Mutating a minibinder against a plant glutathione S-transferase

The target was a glutathione S-transferase from a flowering plant, and the starting design was a helical minibinder of 66 residues. All structures and binding changes described here were computed from modelled interfaces, not measured.

Target sequence: MMPQDPYEKALTRFWAKFADEKFMTSSFEAFDASEEEKQNKAQVAAVECLRFLEEHLKGKPFFGGETIGYLDIAIGWIAHWLQVWEEAGSMKIMDPTKFPSINVWMKNFVEFPVIKDDLPLRDKMVLVLQENRKTLADFYKM

Starting design: MRRKLNKLIKLLRRSAKKNPVVKILLEMAEEEAKEGDIARVARSLAVKLGQFDLEAFQEFIEFLKQ

The predicted pose of the binder on its target:
Amino acid sequence: MMPQDPYEKALTRFWAKFADEKFMTSSFEAFDASEEEKQNKAQVAAVECLRFLEEHLKGKPFFGGETIGYLDIAIGWIAHWLQVWEEAGSMKIMDPTKFPSINVWMKNFVEFPVIKDDLPLRDKMVLVLQENRKTLADFYKM
Amino acid sequence: MRRKLNKLIKLLRRSAKKNPVVKILLEMAEEEAKEGDIARVARSLAVKLGQFDLEAFQEFIEFLKQ
């Protein structure tokens, strides 16, 4: 699953860490923001992270190439959670016209057989997030 | 944060018994935790757990409230 080539392995680890440290953080900050200005700033940061991911993906159906690979699994949370955070926070980060490769990737990921069968209903995820916003915000700020 | 990470790993191990994707995620997290940035790994794992096992994610949230 992990690439054998040392360079490809290092890139895979870089992008997985990038998504966790930059994109996940900025997306959650946008969700949790109590002021419009703070939310807008966090949204700009999250959108910029998507620009980098779009460029890296660029035309491939998966980050792993023609089929699901290590990076796709490591950052696949983007394909389902992002919509949840957008709904729960009344915000917009994903734009299919700006990120066409990510848009296709999100569909490919959630429709992949072993993934498709296990995804929770989006509405339930939104409720859990909204009902536990403070607890989750405190955890993510640690 | 070590207590929180240990709880997440426990929940992921339970979830991994029925979901091979969760098993892969657990293996990735165990490798990353060796590098000492346990807060980042814990935050990342919680999001990933919620994607594949919402009930376990809710259990983790209740753990956080204690």

The binder's third helix ran through the middle of the site. Its Arg40 and Lys48 paired with the target's acidic Asp20 and Glu21, while its Val47 and Gln51 lay among the target's Trp77, Trp81 and neighbouring residues. The second helix rested against the target's Tyr70, Ile73 and Val114, and the fourth followed a largely nonpolar strip from Pro120 to Phe139. Each new design added mutations to the working design, the best so far. Mutated positions always belong to the binder.

1. The first design carried tyrosine in place of Arg40 and proline in place of Gln51, and was predicted to underperform the starting design. Tyr40 still lay against the target's Asp20 and Glu21 but could not form salt bridges. Pro51 lost glutamine's hydrogen bond to the backbone of the target's Gly76, and proline may also have strained the helix. Either mutation could have been responsible.

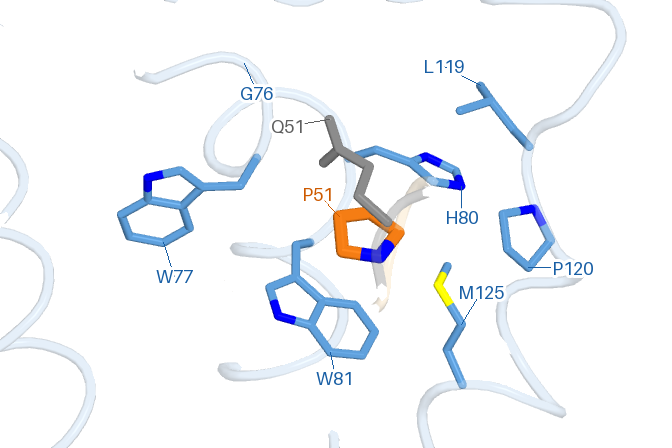
Proline in place of Gln51 near the target's Gly76, Trp77 and Trp81, with the old side chain gray, the new one orange and target residues blue. Only one of the repeated predictions is pictured each time, with dashes for its possible hydrogen bonds; some don't hold up in repeat predictions, and the text doesn't count them.

2. Glutamate in place of Gln51, with valine in place of Leu64, left the modelled hold on the target looser. Val64 kept leucine's contacts with the target's Thr135 and Phe139. Glu51 traded the Gly76 hydrogen bond for one to the target's Trp77 backbone, but placed a charge among nonpolar side chains, where shedding water was probably costly.

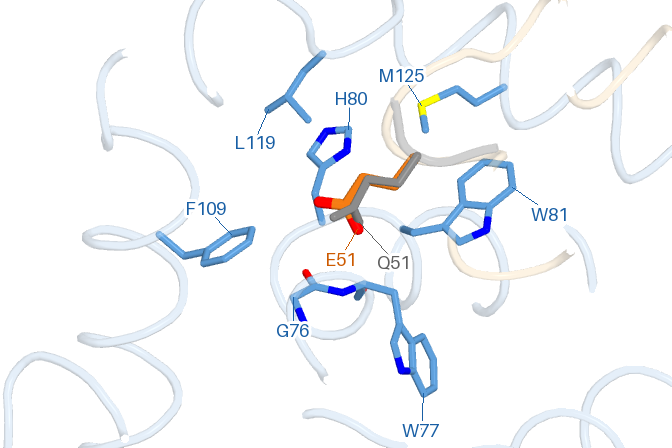
Glutamate in place of Gln51, with the target's Gly76, Trp77, Trp81 and Leu119.

3. What isoleucine in place of Met1 and serine in place of Ile61 produced was essentially unaltered predicted binding. Ile1 no longer reached the target's Phe139, and the small Ser61 kept the target's Asn132 but lost Leu136. Meanwhile the binder's Gln51 gained hydrogen bonds to the backbone of the target's His80 and Trp81, which may have offset the losses.

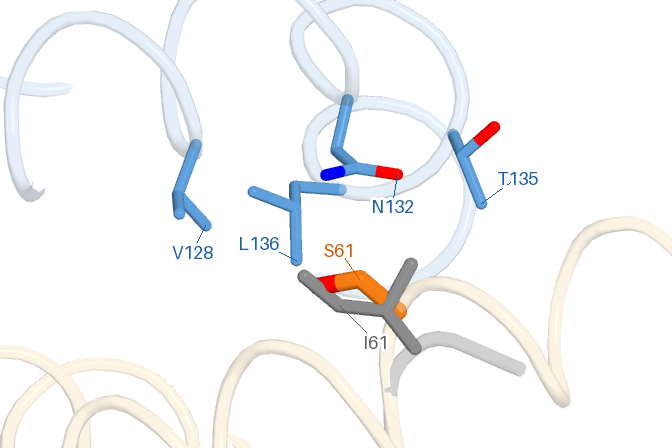
Serine in place of Ile61, with the target's Asn132, Thr135 and Leu136.

4. Next came phenylalanine in place of Met28 and methionine in place of Gln51, with little predicted effect on binding. Phe28 left the target's Ile73 and Ala74 for Met2, Arg13 and Ala16, staying beside Tyr70. Met51 gave up the Gly76 hydrogen bond but lay against the target's Trp77, His80, Phe109 and Leu119. A long, neutral side chain apparently could fill this pocket without that bond.

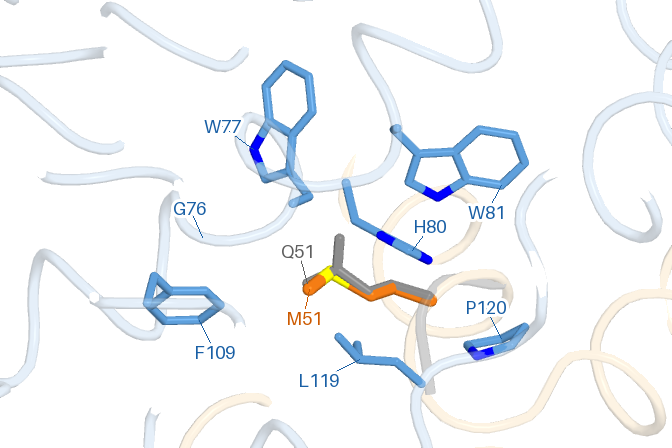
Methionine in place of Gln51, with the target's Trp77, His80, Phe109 and Leu119.

5. The design with tyrosine in place of both Leu8 and Gly50 was expected to bind far less avidly than the working design. Leu8 had only grazed the target's Phe139, and Tyr8 found no lasting partner. Tyr50 reached the target's Trp81, Val84, Met125 and Val128, yet the binder's Met1 and Lys4 came away from Phe139. A large ring where glycine had left little room may have shifted the binder, although Tyr8 could also have disturbed its fold.

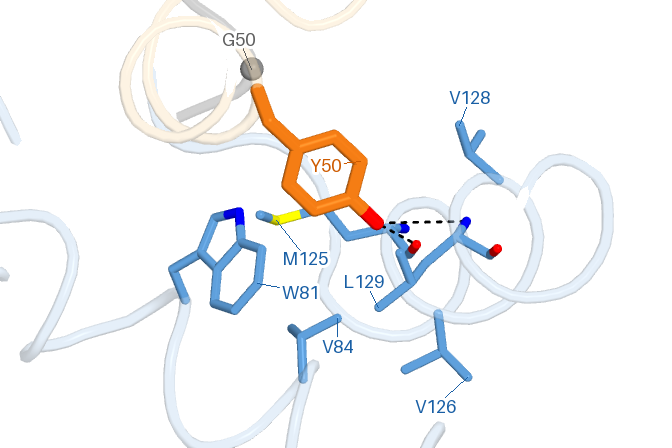
Tyrosine in place of Gly50, with the target's Trp81, Val84, Met125 and Val128.

6. A binder carrying lysine in place of Met28 and leucine in place of Phe52 roughly matched the working design in predicted binding. Lys28 stayed against the target's Tyr70 but brought a positive charge near Arg13. Leu52 lost phenylalanine's contact with the target's Ile115. Neither original side chain seemed essential.

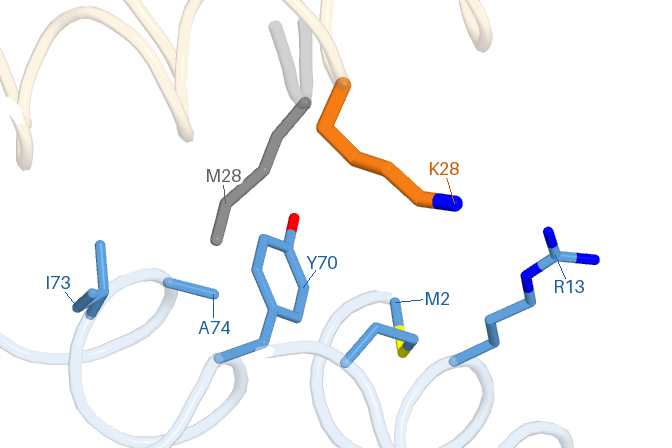
Lysine in place of Met28, with the target's Arg13, Tyr70 and Ile73.

7. Glycine in place of Arg40, with aspartate in place of Lys48, left the computed hold about as it was. Neither new residue kept a steady contact, so their salt bridges to the target's Asp20 and Glu21 disappeared. Such pairs can be worth little when water competes for them. This also suggested that proline had been the likelier problem in the first design.

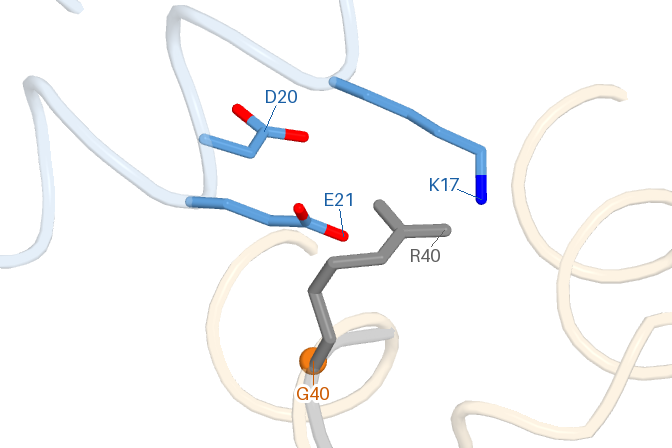
Glycine in place of Arg40, with the target's Lys17, Asp20 and Glu21.

8. Glutamine in place of Met28 and tyrosine in place of Phe52 produced tighter predicted binding. Gln28 kept methionine's contacts with the target's Tyr70 and Ala74, and its amide added a hydrogen bond to the Tyr70 backbone. Tyr52 left the target's Ile115 and only brushed the region around Trp77 and Leu119. The binder's Gln51 also gained bonds to the target's His80 and Trp81 backbone, though these had appeared in the third design without a net gain. The credit could not be divided, and both mutations entered the working design.

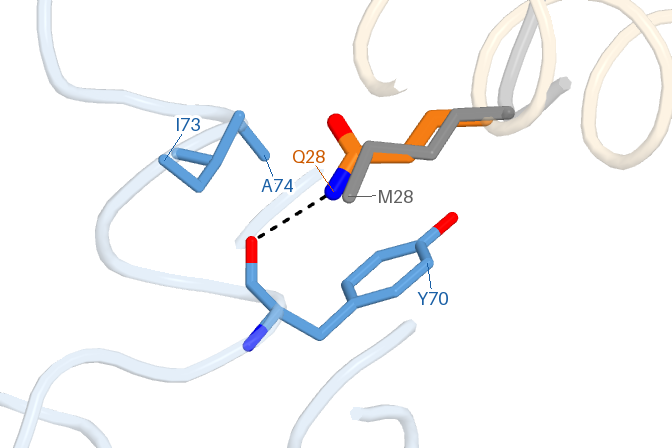
Glutamine in place of Met28, with the target's Tyr70, Ile73 and Ala74.

9. For serine in place of Lys4 and arginine in place of Lys48, the prediction was no real change from the new working design. Ser4 kept the target's Phe139 but lost Met142. Arg48 preserved the salt bridge to the target's Asp20 and the hydrogen bond to the Ala74 backbone, while leaving Met24 and Trp77. One long basic residue seemed to serve as well as the other.

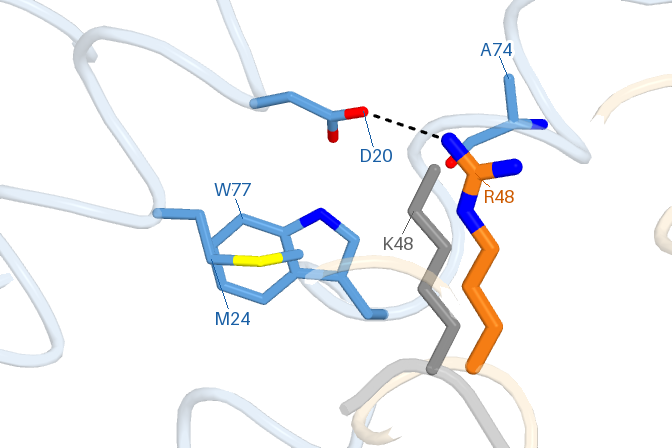
Arginine in place of Lys48, with the target's Asp20, Met24, Ala74 and Trp77.

10. The design with valine in place of Met1 and phenylalanine in place of Gly50 was predicted to bind less avidly. Val1 lost the target's Phe139, as the tolerated Ile1 had. Phe50 pressed against the target's Trp81, Met125 and Val128, while the binder's Arg43 and Gln51 lost hydrogen bonds to the target's Tyr140 and His80 backbone, respectively. Again the ring seemed to make contacts at its neighbours' expense.

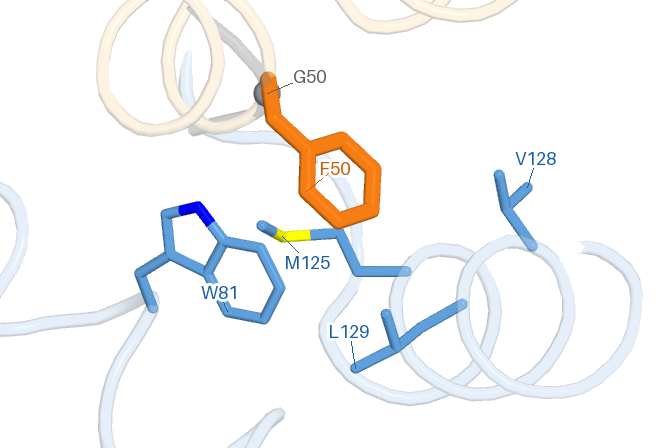
Phenylalanine in place of Gly50, with the target's Trp81, Met125 and Val128.

11. With aspartate in place of Arg43 and glutamate in place of Ile61, the binder underperformed the working design in the calculations. Arg43 had lain along the target's Phe139 and Tyr140 and donated hydrogen bonds to the backbone of Tyr140 and Met142. The short, acidic Asp43 kept only a contact with Tyr140. Glu61 gained a bond to the target's Asn132 but set a charge beside Leu136, so either mutation might have hurt.

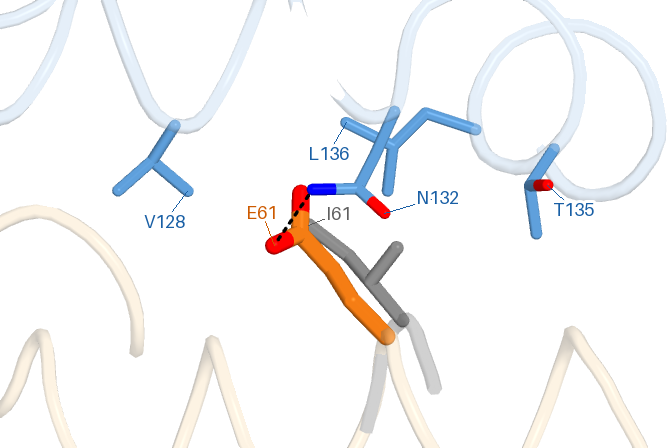
Glutamate in place of Ile61, with the target's Asn132, Thr135 and Leu136.

12. Methionine in place of Leu25, with asparagine in place of Gln51, loosened the predicted hold. Met25 only skimmed the target's Ile73, where leucine had sat firmly. Asn51, one carbon shorter than glutamine, kept the bond to the target's Trp81 backbone but lost Gly76, His80 and Leu119. Reach therefore seemed to matter here, consistent with the tolerance of methionine at position 51.

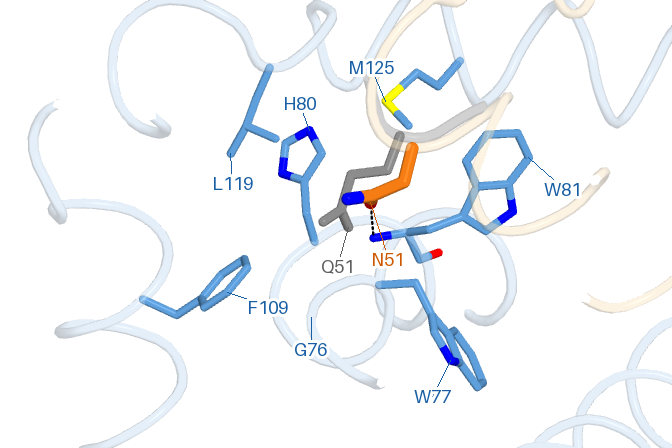
Asparagine in place of Gln51, with the target's Gly76, His80, Trp81 and Leu119.

13. Isoleucine in place of Leu54 and tyrosine in place of Ile61 yielded much the same computed binding. Ile54 kept leucine's contacts with the target's Pro120, Lys124, Met125 and Val128 and added Trp81. Tyr61 extended to the target's Thr135 while retaining Asn132 and Leu136. The fourth helix accommodated these shapes without evident benefit.

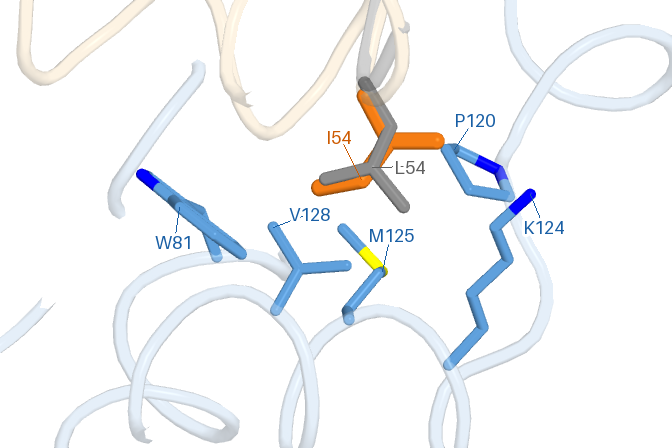
Isoleucine in place of Leu54, with the target's Trp81, Pro120, Met125 and Val128.

14. Phenylalanine in place of Gly50 returned, now with tryptophan in place of Phe60, and was predicted to reduce binding. Trp60 met the target's Phe139 as before. Phe50 lodged against the target's Trp81, Val84, Met125 and Val128, while the binder's Val47 and Gln51 lost hydrogen bonds to the target's Trp81 and His80, respectively. Although never tested alone, a ring at position 50 had now accompanied a predicted loss with each different partner mutation.

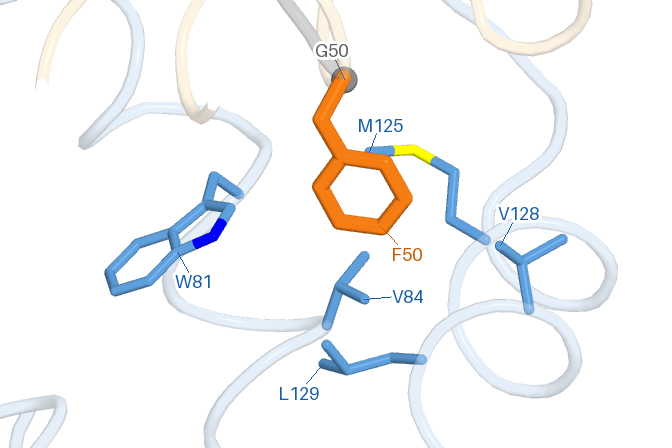
Phenylalanine in place of Gly50, with the target's Trp81, Val84, Met125 and Val128.

15. The design with aspartate in place of Asn19 and glutamine in place of Pro20 was likely to bind about as well as the working design. Asp19 sat near the like charge of the target's Asp118, and Gln20 lost proline's contact with the target's Val114. This edge of the interface apparently contributed little.

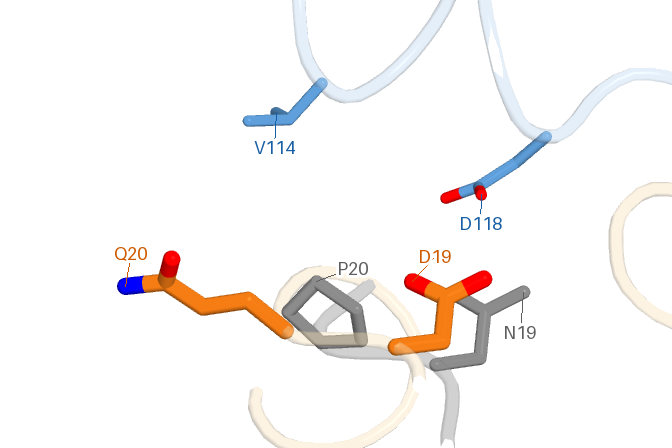
Aspartate in place of Asn19 and glutamine in place of Pro20, with the target's Val114 and Asp118.

16. A binder with proline in place of Lys4 and tyrosine in place of Leu45 outperformed the working design in predicted binding. The contacts did not explain this. Pro4 only grazed the target's Phe139, whereas lysine had touched both it and Met142, and Tyr45 made only slight contact with the target's Asp20, where leucine had no steady partner. An effect on the binder's own shape was possible. Both mutations were carried forward.

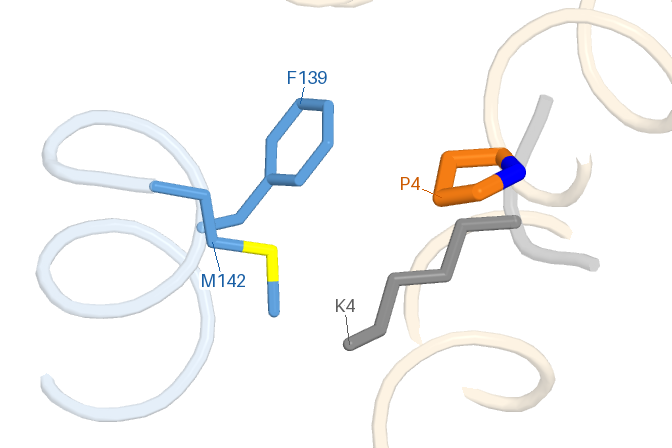
Proline in place of Lys4, with the target's Phe139 and Met142.

17. Phenylalanine in place of Glu31, with tyrosine in place of Glu32, left the modelled hold about where it was. Phe31 lay against the target's Arg13 but gave up glutamate's salt bridge to it and hydrogen bond to Tyr70. Tyr32 made its own bond to the target's Tyr70 and removed a negative charge near Asp20. Gains and losses may have cancelled.

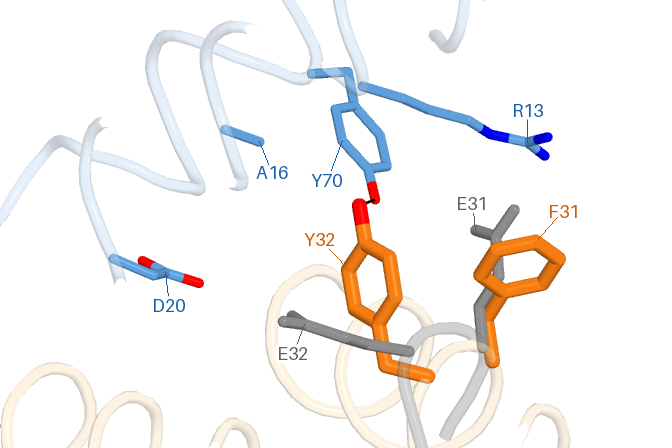
Phenylalanine in place of Glu31 and tyrosine in place of Glu32, with the target's Arg13, Asp20 and Tyr70.

The best design overall was the sixteenth, which differed from the start by Pro4, Gln28, Tyr45 and Tyr52. It was predicted to bind far better than the starting design, with a confidently modelled interface.

Final design: MRRPLNKLIKLLRRSAKKNPVVKILLEQAEEEAKEGDIARVARSYAVKLGQYDLEAFQEFIEFLKQ

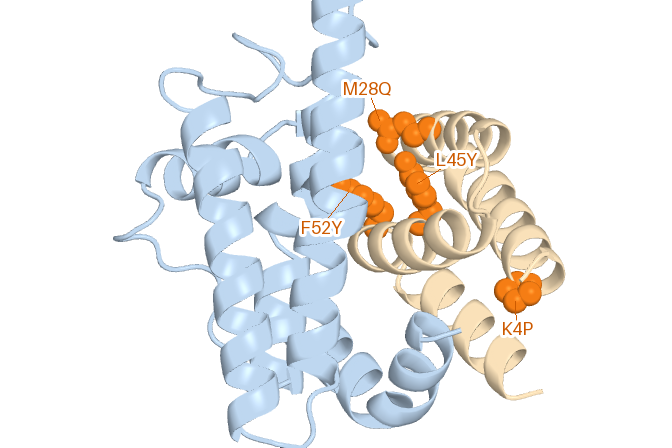
The whole final complex, with the target pale blue, the binder pale orange and the side chains that differ from the start as orange spheres.

For this target, the predictions favored a third helix seated closely against its tryptophans, with nonpolar Val47 beside Trp81 and Trp85, glycine at binder position 50, and a long, neutral side chain at 51, preferably glutamine to reach the target's backbone. They also favored keeping Arg43 near the target's Tyr140, and nonpolar side chains at 54, 57, 60 and 64 along the strip ending at Phe139, although Val47 and Phe57 were never varied. Glutamine at 28 with tyrosine at 52, and proline at 4 with tyrosine at 45, were favored as pairs, while the salt bridges from 40 and 48 appeared dispensable. The predictions argued most consistently against aromatic rings at 50 and against proline, glutamate or the shorter asparagine at 51, and more tentatively against acidic residues at 43 and 61 together.